Side chains at a nanobody interface with a nucleotidyltransferase family protein

The target is a nucleotidyltransferase family protein: MTIPSFDENGNLPPGVHWATWDEFKQRFGSTLRRSRMIEGLKQAMEALKASGCRTIYVNGSFVTDKLNPGDFDACWDSETVDFRLLRMIAPTLLDMNDKRRGQKARYGGEFFQSDWIVDEAGTTALDLFQTDKQQQRKGIIAIDLQRWEP

The starting nanobody, numbered sequentially rather than by an antibody scheme, is: QVKLEESGGGSVQTGGSLRLTCAASGRIDRGLQMGWFRQAPGKEREFVSGINYYEVSTGYADSVKGRFTISRDNAKNTVDLQMNSLKPEDTAIYYCAAFPIRLGSDRYGRALYWGQGTQVTVSS

In silico complex, binder last:
């Protein structure tokens, strides 16, 4: 089993948990609402893969035991990405305006670059996604886009 | 040691254009954005525009959208702000900055590095 059981707070235990897309869908796609969100995430992943992205990390209430999550947060590795191609095929993934309203409308979630520095302490987006509101560590799902055949 | 140095400020009439350049020396973490803030007399410093290491704009203040364009040249280690259709309300000291990207709001984090500022004056 690649994806561990939720902890007492309803979160994945700390660490980066690698999953195939099929394992992710099996674990987190059990309701109609979750299935719709999975379709949005898949469309973003297709554009990111086509643009050379190697890894996406999925966070937010989507990767918890919550029955009906509101949205998801994801971050993606930007080092190998062809940004000109990404802008041409999926410009909304690069649109940070209005608290990412366009991303939420198009994909059902918010997308960030994993290496962004998000505070004065030098915290990365990937680091932030691995902590809860009480500053306790929590787990995150990683999906290898290079091995994924959509 | 990081230093940011602005150039290109000056005086223009309403409707004119100016191009500001920020030259960075030293290494700036690629996870930071670079960009511009401005401060008019008697007002607080406000965000104008940002751009990340991958040359993707991270946002514009509502008051400058459609008139200002931010760009970045990593080979020259510079960030430019093209300011078109200038208005008297754009009169301010413009500061180059390197700063975090706050994920939960449109506010951009406190800058880690500031330039000394360049004056832009737009007359009627």
């Amino acid at each position: 089993m690649t994806i561990p059981s939720f902890d007492e707070n309803g979160n994945l235990p700390p660490g980066v948990h690698w999953a195939t897309w099929d394992e992710f869908k099996q674990r987190f796609g059990s309701t109609l609402r979750r299935s719709r969100m999975i379709e949005g995430l898949k469309q973003a992943m297709e554009a990111l893969k086509a643009s050379g992205c190697r890894t996406i990390y999925v966070n937010g209430s989507f990767v918890t035991d919550k029955l009906n999550p509101g949205d998801f947060d994801a971050c993606w590795d930007s080092e190998t990405v062809d940004f000109r191609l990404l802008r041409m095929i999926a410009p909304t993934l690069l649109d940070m305006n209005d608290k990412r309203r366009g991303q939420k409308a198009r994909y059902g979630g918010e997308f960030f670059q994993s290496d962004w520095i998000v505070d004065e302490a030098g915290t990365t987006a990937l680091d932030l996604f691995q902590t809860d509101k009480q500053q306790q560590r929590k787990g995150i799902i990683a999906i290898d886009l290079q091995r994924w055949e959509p | 040691q990081v230093k940011l140095e602005e150039s290109g400020g000056g005086s223009v009439q309403t409707g004119g254009s100016l191009r500001l350049t920020c030259a960075a020396s030293g290494r700036i973490d690629r996870g930071l954005q670079m960009g511009w803030f401005r401060q008019a007399p008697g007002k607080e410093r406000e965000f104008v525009s940002g751009i990340n290491y991958y040359e993707v704009s991270t946002g514009y203040a509502d008051s400058v959208k459609g008139r200002f364009t931010i760009s970045r040249d990593n080979a020259k280690n510079t960030v430019d702000l093209q300011m078109n259709s200038l208005k008297p309300e754009d009169t301010a000291i413009y500061y180059c900055a390197a700063f975090p990207i706050r994920l939960g709001s449109d506010r951009y984090g406190r800058a880690l590095y500031w330039g000394q500022g360049t004056q832009v004056t737009v007359s009627s």

Every structure and outcome here is computed, and none comes from a laboratory measurement.

The first design swaps G31R in the binder's CDR1, and predicted affinity is lower. Arginine keeps glycine's backbone hydrogen bond to target I117 and lies against target D115, W116 and I117. However, binder D29 leaves I117, and binder Y54 loses its hydrogen bonds to target S78 and D115. The added side chain may crowd its neighbors.

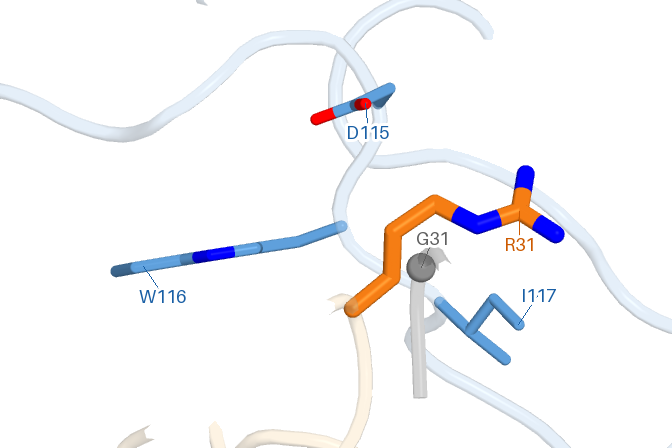
G31R beside target D115, W116 and I117, with the old side chain gray, the new one orange and target residues blue. These views use one predicted model apiece and draw its polar contacts as dashes; the description keeps to bonds found in a majority of the models.

I101W/L112Q, in CDR3, is predicted to impair binding relative to the start. Tryptophan retains the contacts with target W116 and I117 and reaches M96, while glutamine only grazes target E120, where leucine had rested. Either swap could be responsible.

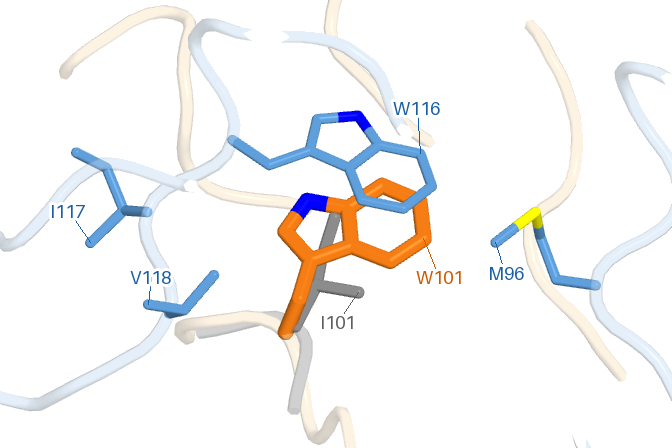
I101W with target M96, W116, I117 and V118.

With D106Q/L112E, the nanobody is far less likely to bind, by the model. Binder position 106 has no stable contact before or after, and position 112 loses its hold on target E120. Glutamate may be repelled by that acidic residue, although the swap is not tested alone.

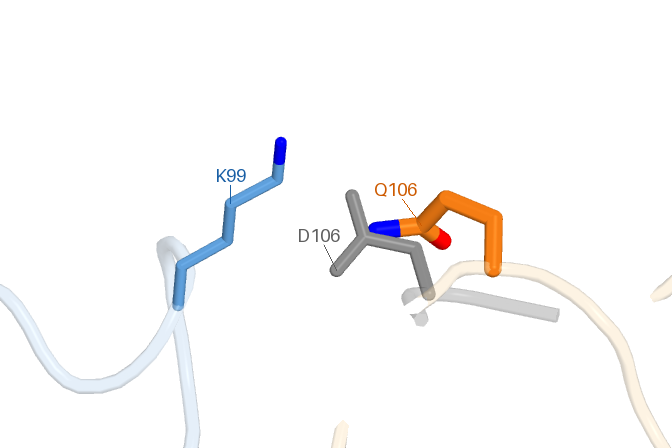
D106Q near target K99, with the old binder overlaid on the new pose.

Y54H/D106Y is predicted to improve binding and replaces the start as the current lead. In CDR2, histidine keeps the contacts with target S78 and F83 but drops the hydrogen bond to D115, and binder V56 leaves F83. In CDR3, Y106 settles against target M96 and W116, and binder G104 gains a backbone hydrogen bond to target R100. An aromatic ring plausibly suits that nonpolar patch better than aspartate, but the swaps share the credit.

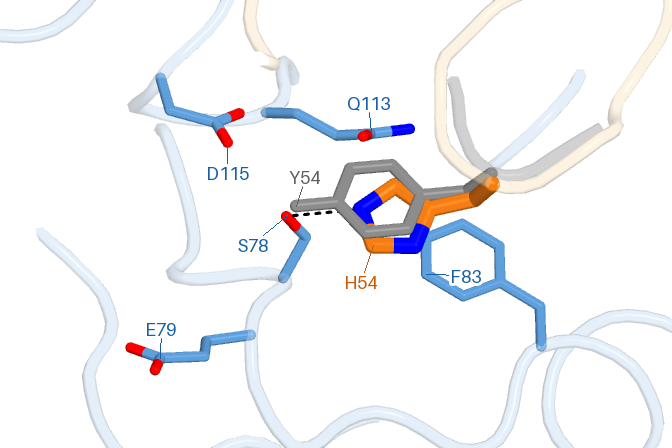
Y54H among target S78, E79, F83, Q113 and D115.

For L103M/Y106A, predicted affinity is lower than the current lead's. Methionine stays among target F112, V118, A125, L128 and F129, but lacks leucine's contact with W116, and binder positions 103 and 104 lose their backbone hydrogen bonds to target R100. Alanine gives up the ring's contacts with target M96 and W116. Reduced coverage of this patch is one likely cost.

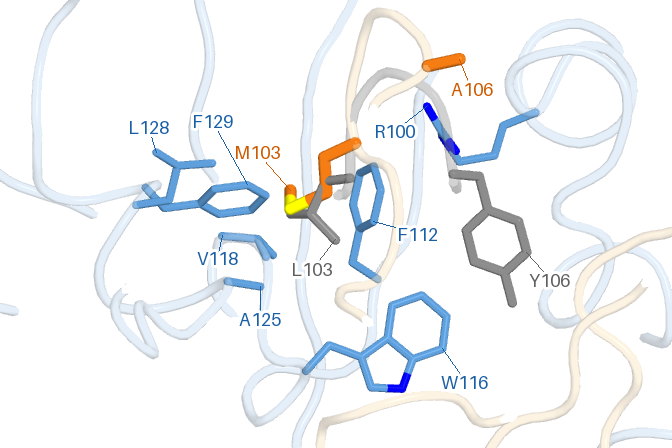
L103M/Y106A with target R100, F112, W116, V118, A125, L128 and F129.

N52A/H54N makes binding more likely, by the model, and both swaps join the current lead. Binder N52 only brushed target Q113, whereas alanine sits against W116. Binder N54 stays on target F83 and hydrogen bonds to Q113 instead of S78. Binder V56 now meets target F83, R87 and L94, although binder L103 loses target R100, W116 and A125. The smaller side chains may let CDR2 seat more closely.

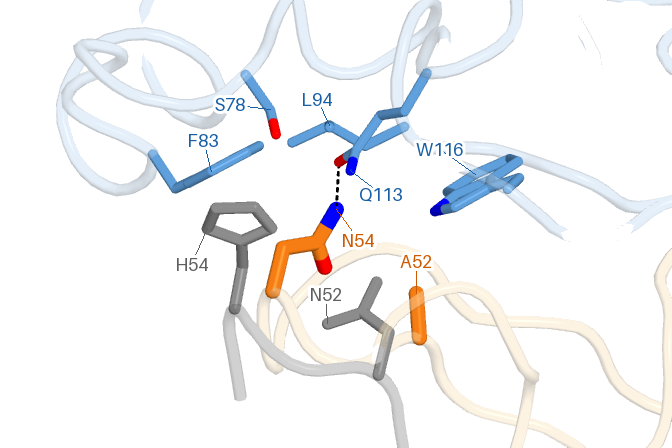
N52A/H54N with target S78, F83, L94, Q113 and W116.

G31M/R102K is predicted to impair binding severely. Methionine keeps the backbone bond to target I117 and lies along D115 to I117, much as arginine did. Lysine makes a backbone hydrogen bond to target R100 but lacks the salt bridge that binder R102 formed with target E120. Conserving a charge does not guarantee the same ion pair, and bulk at position 31 may add to the cost.

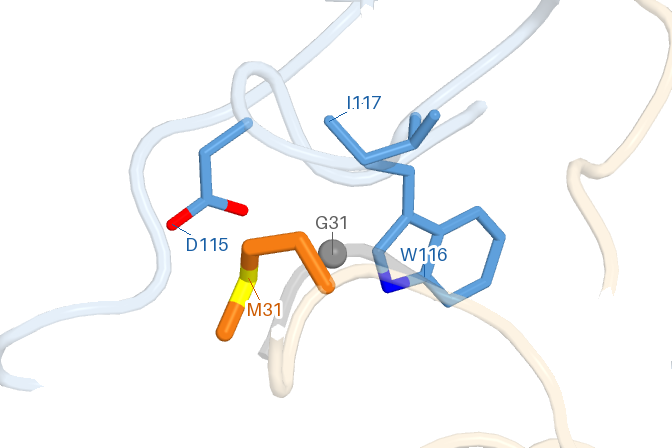
G31M beside target D115, W116 and I117.

With V56M alone, predicted affinity is higher, and this design becomes the current lead. Valine touched target F83, R87 and L94, while methionine touches F83, R84 and R87. Its longer, flexible side chain probably fits better along this helix, where a phenyl ring and the hydrocarbon stems of arginines offer nonpolar surface.

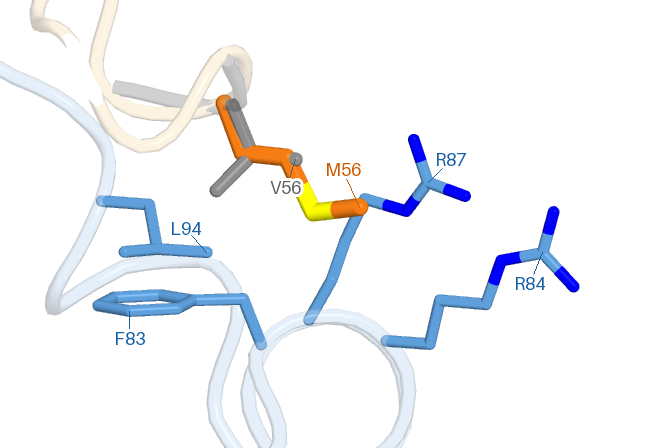
V56M with target F83, R84, R87 and L94.

S57A leaves the nanobody less likely to bind, by the model. Alanine keeps serine's contact with target W116 and adds L94, so the contacts do not explain the decline.

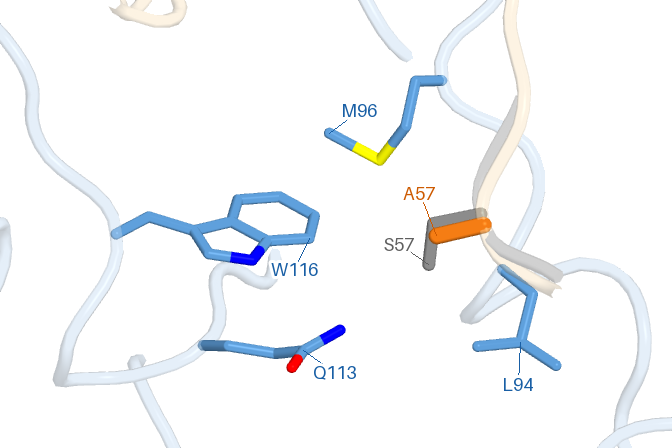
S57A with target L94, M96, Q113 and W116.

At the same position, S57M gives much lower predicted affinity than the current lead. Methionine reaches target M96 as well as W116, but binder A52 leaves W116, and binder T58 loses its backbone hydrogen bonds to target L94 and M96. The larger side chain seems to pry the backbones apart, though size cannot account for the alanine result.

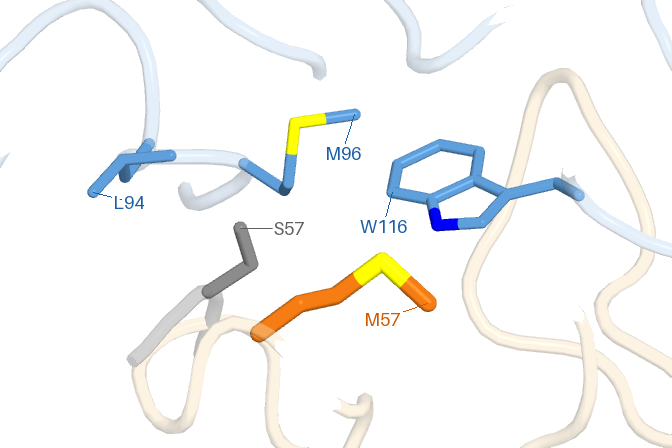
S57M with target L94, M96 and W116.

G31L/P100M is predicted to impair binding greatly. Leucine touches target D115 and I117 without glycine's backbone bond, while methionine keeps proline's contacts with target I117 to D119 and adds E120. The binder shifts, separating its D29, M56 and K65 from target I117, R84 and N97, respectively. Glycine and proline both have unusual backbone preferences, so replacing them may reshape the loops.

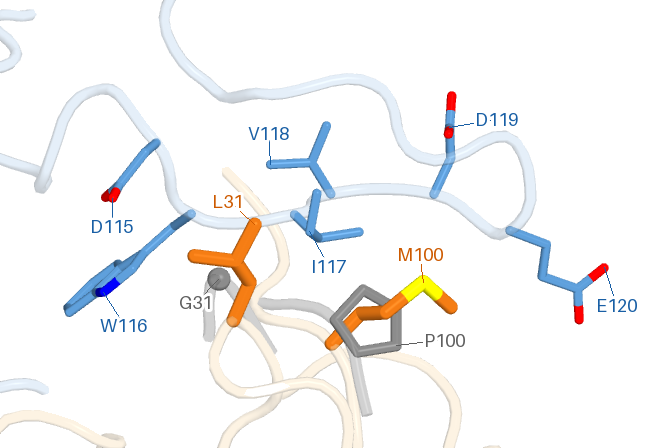
G31L/P100M along target D115 to E120.

The G31L/L112S design is far less likely to bind, by the model. In the current lead, these positions hold the backbone of target I117 and rest against target E120. The variant cannot be placed reliably on the target, so its new contacts are unknown.

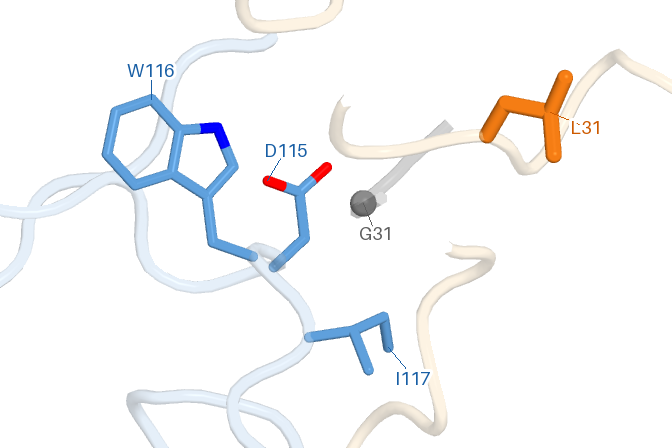
G31L near target D115, W116 and I117, with the variant overlaid on the earlier design's pose.

Predicted affinity is much lower with N54G/S105L. Glycine gives up target F83 and Q113 for a backbone hydrogen bond to R87, and leucine finds no stable partner where serine had skimmed target K99. The binder moves, and its R30 pairs with target D115, but its A52 loses target W116 and its M56 loses target F83 and R84. A side chain at position 54 may help to position CDR2.

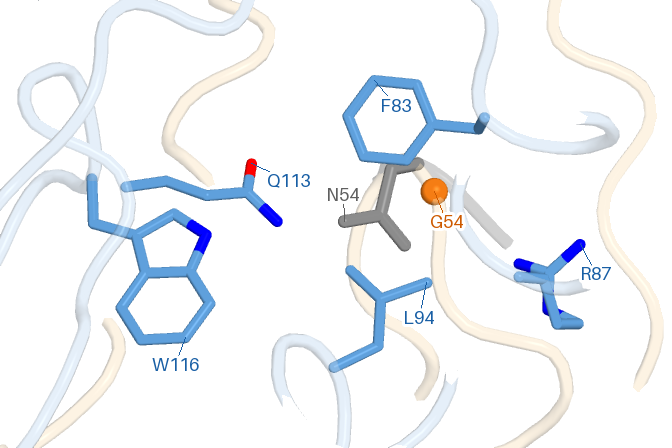
N54G with target F83, R87, L94, Q113 and W116.

G31W/L103M is predicted to impair binding sharply. Tryptophan lies against target I117, D119 and E120 without the backbone bond. Binder D29 and L32 leave I117, and binder M56 leaves target R84. Binder M103 adds target A125 and F129, and binder D62 gains a salt bridge to target R101, but these gains apparently cannot offset the disruption.

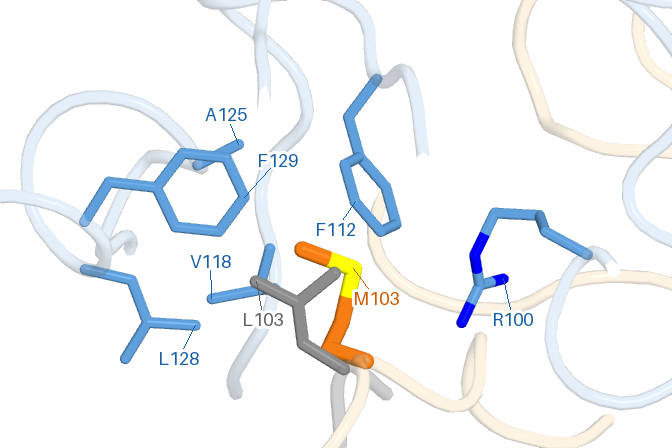
L103M among target R100, F112, V118, A125, L128 and F129.

With M56D, binding is far less likely, by the model. Aspartate forms a salt bridge with target R87 but abandons F83 and R84. Binder A52 loses target W116, and binder T58 loses its backbone bonds to target L94 and M96, although binder R110 gains a salt bridge to target E120. Nonpolar coverage of the helix appears to matter more than matching its charge.

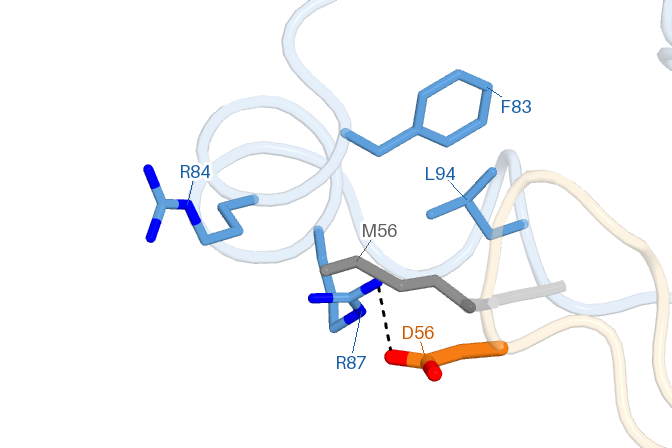
M56D with target F83, R84, R87 and L94.

G109F leaves predicted affinity essentially unchanged, and the current lead stands. Glycine was at the fringe of target E120, and phenylalanine finds no lasting contact. Binder R110 loses its backbone hydrogen bond to E120 at little apparent cost.

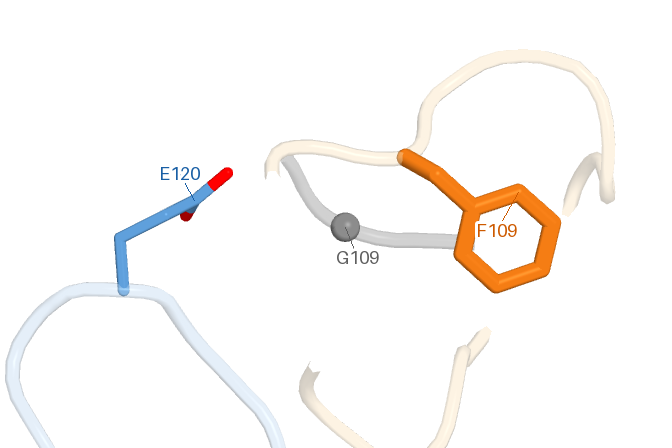
G109F near target E120.

The best design overall carries N52A/Y54N/V56M/D106Y, with a confidently modelled interface and much higher predicted affinity than the start. Its Y106 no longer shows the steady contacts it made when introduced, so that residue's contribution is uncertain.

Its sequence is: QVKLEESGGGSVQTGGSLRLTCAASGRIDRGLQMGWFRQAPGKEREFVSGIAYNEMSTGYADSVKGRFTISRDNAKNTVDLQMNSLKPEDTAIYYCAAFPIRLGSYRYGRALYWGQGTQVTVSS

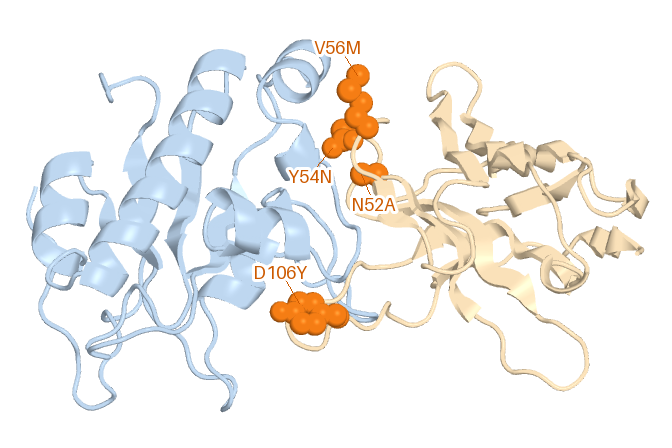
The final complex, with the target pale blue, the binder pale orange and side chains that differ from the start as orange spheres.

The predictions favor a binder that holds the target loop from W116 to E120 while covering the helix around F83. On the loop, binder G31 and I101 bond to the backbone of target I117, with binder D29, L32 and P100 packed alongside. Target E120 takes a salt bridge from binder R102 and contacts from binder R110 and L112, while binder L103 supplies a hydrophobic side chain for target F112, V118 and L128.

In CDR2, the favored residues are a small alanine at 52 and serine at 57 against target W116, asparagine at 54 to hydrogen bond with target Q113, and a flexible, nonpolar methionine at 56 along the helix. These accompany backbone bonds from binder T58 to target L94 and M96.

The predictions argue against bulk at binder position 31, alanine or methionine at 57, and aspartate at 56. Polar residues at 112, glycine at 54, lysine at 102 and methionine at 100 or 103 also fare poorly, though only paired swaps test them. On this surface, an added contact is seldom predicted to help when it costs the backbone bonds to target I117, L94 or M96.